# Substitutions in a minibinder against ribose-phosphate diphosphokinase

The target was a bacterial ribose-phosphate diphosphokinase.

Target sequence: MEGKVTVLSPDAGGVKRAERYARHLDASVAFIYKRRDPVAHNESAALSMAGKVKDRHVLIVDDMIDTAGTVCNAAEMVREFGAKSVRITATHGIFSEPSLDRIKNAPVEEVIVTNTLPVASDIAALDKVKVLSIAPILAETLSAIFMDSSVSEIFLGENA

Starting binder sequence: SDLSEEFEEIMEELKGASPDDAQRILQRYIERFVARFRDKGGSISPEERRELLSDFQTLIMFVVVRSNGWDDD

Computed backbone of the complex, before any changes:
């Protein structure tokens, strides 16, 4: 899969996770990051990309999708850099406003989440949205773990 | 870790399985974890939590890859 599939983190904070995913999939890794000029000049933050996406099937990965701003912006950049296909994957789908409009307009083949959280009917009705159904006891367990992880990240930072 | 060993076993099973069976294999792995989670009284360490969430995300992406035939084209 290394020459065919790239796992992409939409920000630099997720690179370590993306490398782990890519290793297990035998895929390549890429990420998007912000770079600032350290010599006193601050222009608008420019997004840069490390890793190859051209002519690849790209899986944008995050643990959740909320307003979808970050993942949809990443999809636009990845597509502009010549990806063969672009998919967004996350375990949890929150889908707060304005995610519906963002996802509708995003240049992606699919958005894949699970049923660990309820997915609003207008989101689930989009052809590009796929909700992977897992047994209710499993969905409840993953949701409980996610909620605990979210609290830890807010309180302790990403290093926790 | 025990989670890492179980995950590697499931990845090997997935590599040998049909695309249609991949979600069933994922669900079986999660069911084994849920049983272990309950045996620990519903507690896992922050490291175990991060590893588990990472493993589930990897499995989801693997199902996507297999469903599209990218590992066989």
């Amino acid at each position: 899969m290394e020459g065919k599939v790239t796992v992409l983190s939409p920000d630099a904070g997720g690179v370590k996770r993306a490398e782990r995913y890519a290793r297990h999939l035998d895929a390549s890794v890429a990420f998007i990051y912000k770079r600032r000029d350290p010599v006193a000049h601050n222009e608008s933050a420019a997004l840069s990309m490390a890793g190859k996406v051209k002519d690849r099937h790209v899986l944008i990965v995050d643990d959740m999708i909320d307003t979808a701003g970050t993942v949809c912006n990443a999809a636009e950049m990845v597509r502009e850099f010549g990806a063969k296909s672009v998919r967004i994957t996350a375990t949890h789908g929150i889908f707060s406003e304005p995610s519906l409009d963002r996802i509708k307009n995003a240049p992606v083949e699919e958005v894949i989440v699970t049923n660990t959280l309820p997915v609003a009917s207008d989101i689930a009705a989009l052809d590009k949205v796929k909700v992977l159904s897992i047994a209710p006891i499993l969905a409840e367990t993953l949701s409980a773990i996610f909620m605990d992880s979210s609290v830890s990240e807010i309180f302790l930072g990403e290093n926790a | 870790s025990d989670l890492s060993e179980e995950f590697e076993e499931i990845m090997e099973e997935l590599k040998g399985a049909s695309p249609d069976d991949a979600q069933r294999i994922l669900q079986r792995y999660i069911e084994r974890f849920v049983a272990r989670f309950r045996d620990k009284g519903g507690s896992i360490s922050p490291e175990e939590r991060r590893e588990l969430l990472s493993d589930f995300q990897t499995l989801i992406m693997f199902v996507v890859v297999r469903s599209n035939g990218w590992d066989d084209d």

All structures and binding effects below are model predictions, and experiments might show something different.

## 1. D73N

In the starting design, the first baseline, the binder's terminal D73 hydrogen-bonded through its backbone to target K4. With D73N, predicted binding was essentially unchanged, and the baseline stayed. The candidate could not be placed reliably on the target, so its contacts offered no explanation.

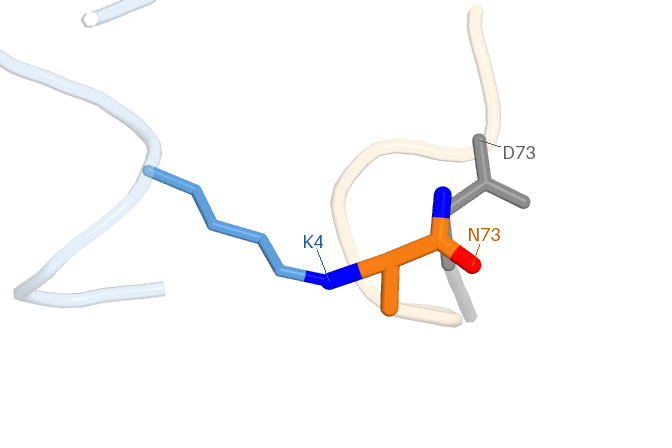
D73N beside target K4, with the old side chain in gray, the new one in orange and the target in blue. Dashes in these pictures mark polar contacts in a single prediction; the text counts only contacts that most of the models share.

## 2. R38S+I44P+F56Y+N68F

Binder F56 rested on target L142, N68 hydrogen-bonded to target R87, I44 grazed target I145, and R38 had no consistent partner. The four substitutions came out about level with the baseline and were dropped. The modelled pose was too uncertain to interpret, and opposing effects may have cancelled.

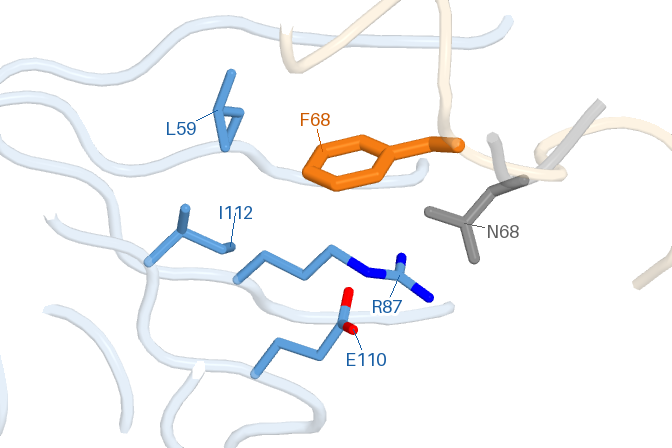
N68F with target L59, R87, E110 and I112.

## 3. E8F

E8, on the binder's first helix, formed a hydrogen bond with target H24. Phenylalanine made no appreciable difference to predicted binding and was not kept. No dependable pose emerged, but since this side chain cannot form the same bond, the bond probably contributed little.

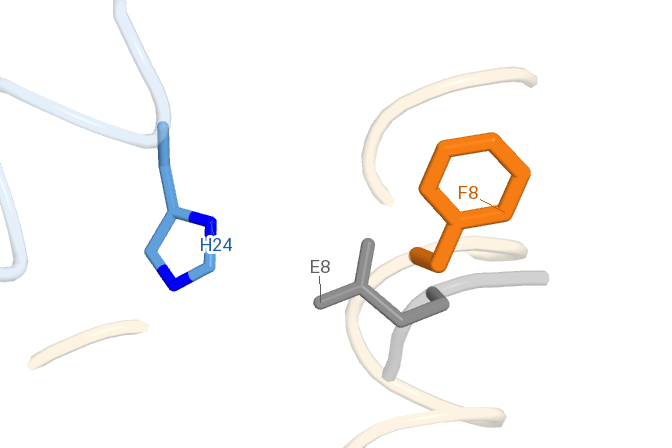
E8F next to target H24.

## 4. M61L

Binder M61, on helix 3, sat in a largely hydrophobic pocket formed by target Y21, L25, V61 and T89. The predicted effect of M61L was positive, making it the baseline.

Leucine kept those neighbors and added target L59. Being branched and less flexible than methionine, it may have filled the pocket at a smaller cost in conformational freedom. Elsewhere, binder F37 reached target I145 and binder F56 reached target T91, while a hydrogen bond to target S133 and a salt bridge to target D148 disappeared.

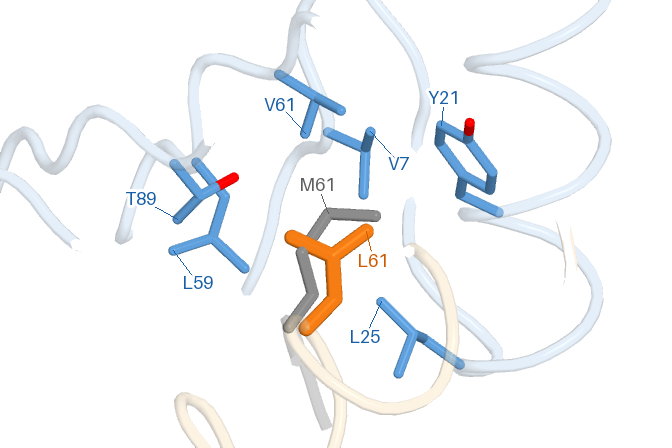
M61L among target Y21, L25, L59, V61 and T89.

## 5. S54D+Q57M+T58I+W70L

Binder S54 hydrogen-bonded to target R20, and Q57 lay against target Y21 and V61 while bonding to target T89 and T91. Binder T58 touched target H24, and W70 covered target V5, H57, L59 and R87. The candidate was superior by the score, and all four substitutions were carried forward.

D54 formed a salt bridge with target R20 and a hydrogen bond with target Y21. M57 lay against target Y21 and A90, I58 spanned target R20, Y21 and H24, and the smaller L70 retained only target H57 and R87. Charge pairing and more hydrophobic cover around Y21 plausibly helped, though no substitution was tested alone.

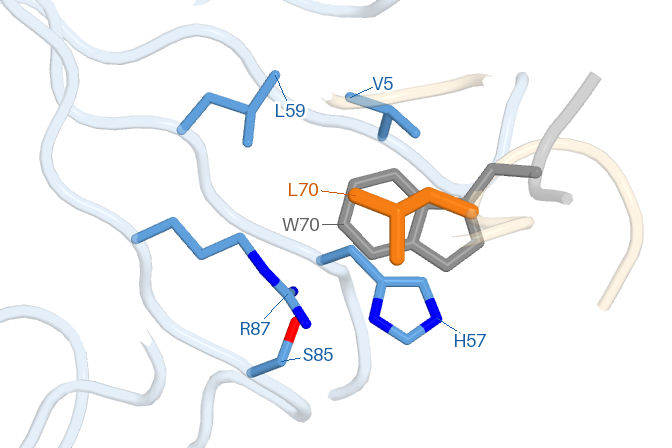
W70L with target V5, H57, L59 and R87.

## 6. F7M+G42L+L52E+F56Q

Binder L52 and F56 both leaned on target L142, with F56 also reaching target L138. Binder F7 touched target H24, and the loop residue G42 had no lasting contact. Predicted binding was sharply reduced, so the baseline stood.

No reliable pose was obtained. Placing a charge and a polar amide against target leucines was a likely cause, since burying such groups strips their water without supplying new partners. F7M and G42L could also have contributed.

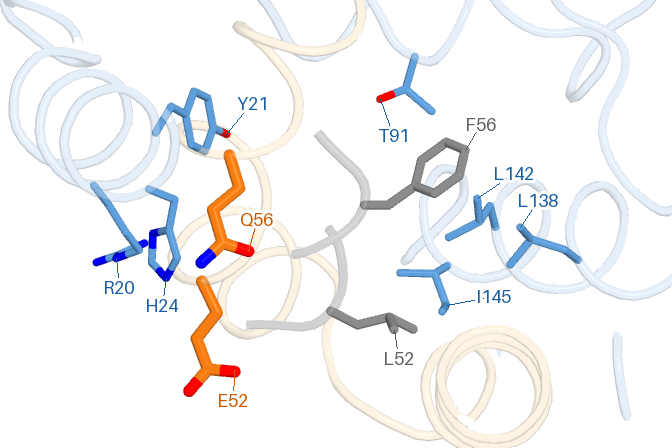
F56Q and L52E laid onto the earlier design's pose, with target residues including T91, L138, L142 and I145.

## 7. N68H

At the end of helix 3, binder N68 lay against target R87 and hydrogen-bonded to target E110. N68H was about even by the score and was not adopted. Histidine preserved both interactions and added packing against E110, apparently doing much the same job as asparagine.

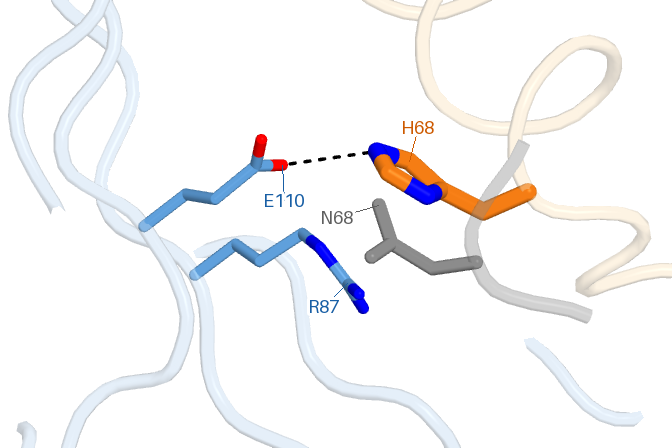
N68H with target R87 and E110.

## 8. L53A+D54R

Binder L53 contacted target I145, while D54 paired with target R20 and hydrogen-bonded to target Y21. This candidate came out behind in the prediction and was discarded.

A53 had no stable contact. R54 lost the interactions with Y21 and put its positive charge close to R20. Turning an attraction into a repulsion was the likeliest cause, although the alanine's share was not separated.

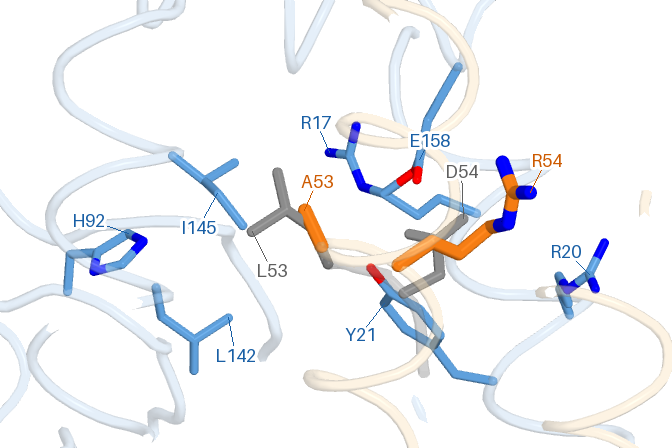
D54R and L53A with target residues including R17, R20, Y21 and I145.

## 9. M11L+Q27N+F62W

Binder M11 only brushed target H24, Q27 had no regular partner, and F62 rested on target L25. Together the substitutions improved predicted binding, and the candidate became the baseline.

W62 kept L25, extended to target M1 and hydrogen-bonded to the H24 backbone. Tryptophan offers a larger ring system and an NH donor that phenylalanine lacks, which may have suited this site. N27 gained contact with target I134 and could also have helped, whereas L11 remained marginal.

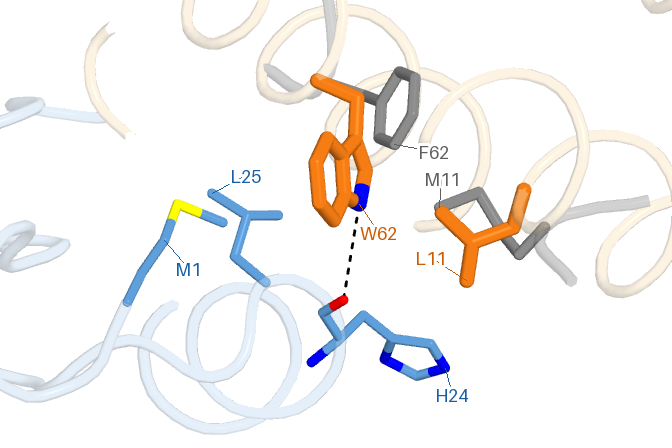
F62W and M11L near target M1, H24 and L25.

## 10. E8L

Binder E8 now made only glancing contact with target H24. The predicted effect of E8L was neutral, and glutamate was retained. Leucine found no steady partner, and binder R49 lost a salt bridge to target D148 without evident cost. Together with E8F, this suggested that position 8 was peripheral.

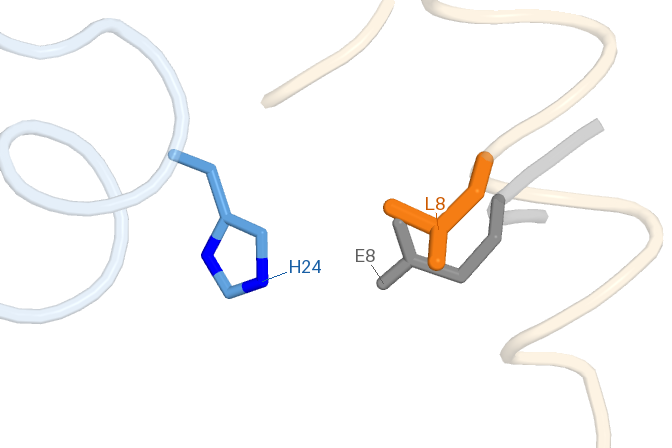
E8L and target H24.

## 11. E47A+D73N

Binder E47 had no persistent contact, and D73 formed a salt bridge with target K84 in this baseline. Predicted binding stayed about the same, so neither substitution was kept. A47 remained unengaged, while N73 traded the bridge for a hydrogen bond to target K4. Polar contacts at an exposed chain end are often weak, which may explain the indifference.

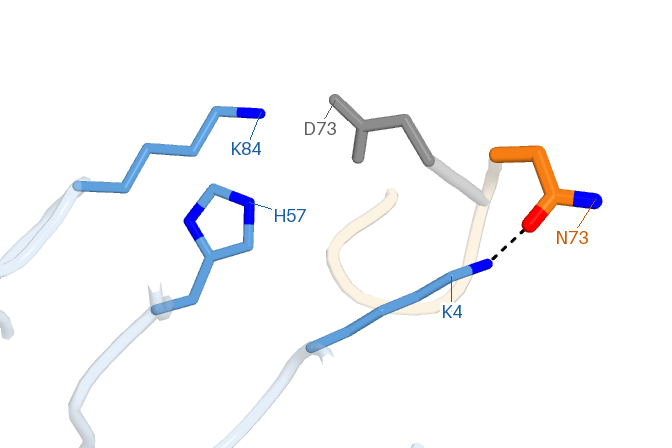
D73N with target K4, H57 and K84.

## 12. L52D+L70V

Binder L52 sat against target I145 and F146, and L70 against target H57 and R87. The candidate was far inferior by the score and was set aside.

Its placement on the target was uncertain. As in candidate 6, an acid had replaced a leucine facing hydrophobic residues, which suggested that position 52 tolerated negative charge poorly. Neither candidate isolated that change, and the shorter valine at 70 may also have lost packing.

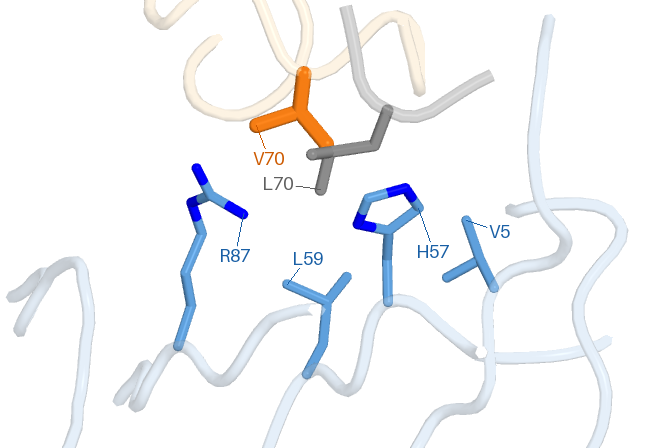
L70V with target V5, H57, L59 and R87.

## 13. E8I+V34Y+N68V+L70Q

On helix 2, binder V34 contacted target L138 and T141. Binder N68 hydrogen-bonded to target R87 and E110, L70 lay on target H57 and R87, and E8 skimmed target H24. The predicted effect was strongly negative, leaving the baseline in place.

Y34 reached target I137, L138 and F155 but left T141. V68 touched H57 and R87 without the hydrogen bonds, and neither Q70 nor I8 held a contact. A loosened binder tail or excess bulk at 34 could have been responsible, while position 8 had previously tolerated hydrophobic residues.

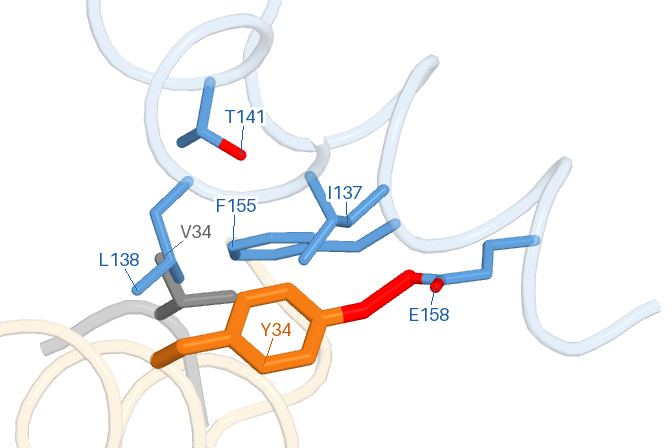
V34Y among target I137, L138, T141, F155 and E158.

## 14. Q23E

Binder Q23, on helix 2, hydrogen-bonded to the backbone of target S133. Q23E came out ahead in the prediction and entered the baseline.

E23 rested against target L132 instead, while binder N27 gained hydrogen bonds to the backbone of target S133 and A135, and binder F56 reached target I134. Glutamate formed no salt bridge with the target, so the benefit was probably indirect, arising from better seating of N27 on this target loop.

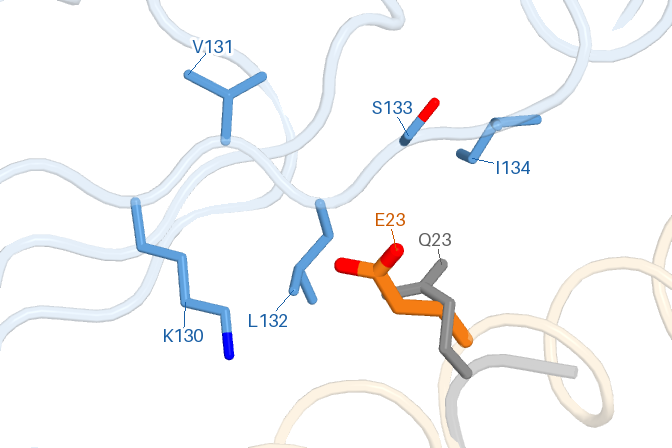
Q23E beside target K130, V131, L132, S133 and I134.

## 15. L53A+S67Q

Binder L53 now touched target F146, and S67 had no settled contact. Predicted binding was improved, and both substitutions were kept.

A53 still met F146, and the longer Q67 reached target K130 with a hydrogen bond. Binder F37 also gained target F155, and binder I60 gained target T91. The new bond, closer packing or both may have helped. The presence of L53A here pointed further to D54R as the liability in candidate 8.

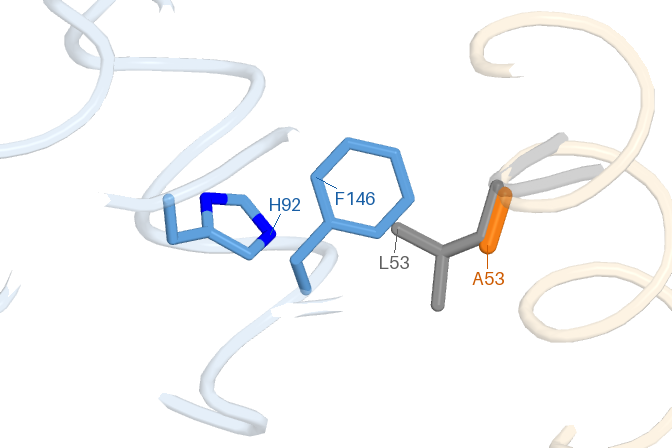
L53A with target H92 and F146.

## 16. F37Y+D55G+M57Q+V63Y

Binder F37 nestled among target T141, I145, V151 and F155, and D55 formed a salt bridge with target R20. Binder M57 contacted target Y21 and A90, and V63 touched target L132. The combination proved inferior by the score and was not carried forward.

Y37 and G55 both lost their hold on the target. Q57 kept Y21 and bonded to the backbone of target D62, while Y63 kept L132 and bonded to target K130. These gains apparently did not offset the lost aromatic packing and salt bridge, and glycine may also have weakened helix 3.

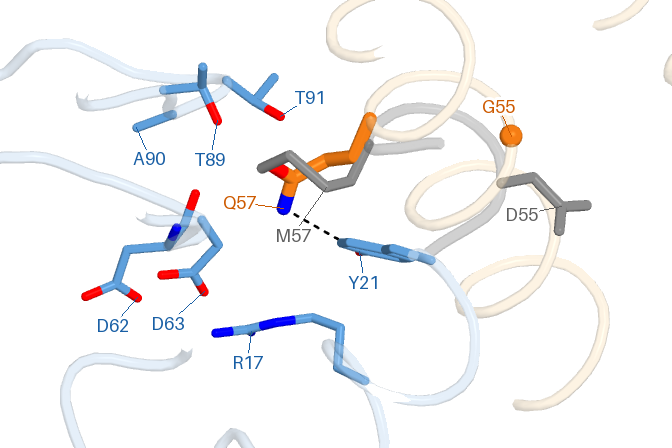
M57Q and D55G with target residues including Y21, D62, A90 and T91.

## 17. N27M+I58T

Binder N27 hydrogen-bonded to the backbone of target S133 and A135, and I58 lay across target Y21 and H24. The candidate fell far behind in the prediction, and the baseline was retained.

M27 ran along target L132, S133 and I134 without those bonds, and T58 kept H24 but not Y21. Each substitution removed an interaction that had accompanied an earlier gain, so either loss, or both, could explain the drop.

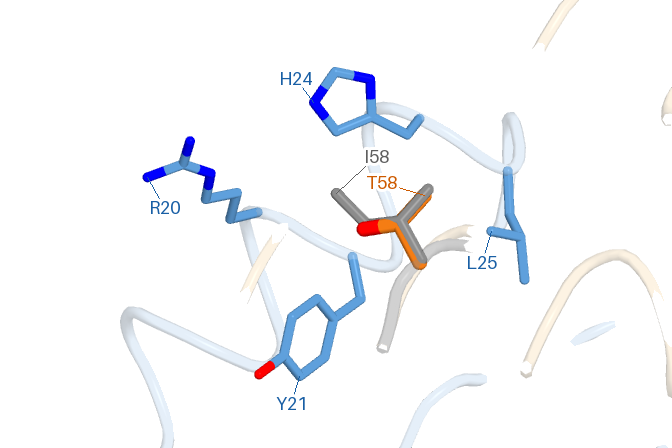
I58T with target R20, Y21, H24 and L25.

## Final design and what the predictions favor

Candidate 15 was the best design overall, carrying M11L+Q23E+Q27N+L53A+S54D+Q57M+T58I+M61L+F62W+S67Q+W70L. It was far superior to the start by the score, and its interface was modelled with confidence.

Final binder sequence: SDLSEEFEEILEELKGASPDDAERILNRYIERFVARFRDKGGSISPEERRELADDFMILILWVVVRQNGLDDD

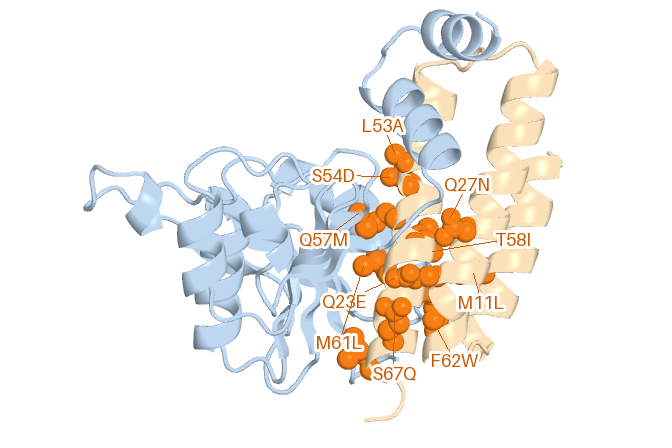
The final complex, with the target in pale blue, the binder in pale orange and side chains that differ from the start as orange spheres.

The predictions favor a hydrophobic face on binder helix 3, with M57, I58, L61 and W62 covering the region around target Y21 and L25. Of these, only leucine at 61 showed its benefit alone. Binder I30, F33, V34, F37, L52 and F56 supply nonpolar side chains to a second patch, around target L138, L142, I145 and F146.

Around this core, the favored polar residues have matching partners: acids at binder 54 and 55 for target R20, glutamine at 67 for target K130, and asparagine or histidine at 68 for target E110. Asparagine at 27, accompanied by glutamate at 23, suits the backbone of target S133 and A135. Binder positions 8, 47 and 73 appeared indifferent to the substitutions tried.

The changes to avoid are inferred from combined substitutions. The predictions disfavor an acid at binder 52, a positive charge at 54, more polar replacements for F37, F56 or I58, and loss of the hydrogen-bonding side chain at 27.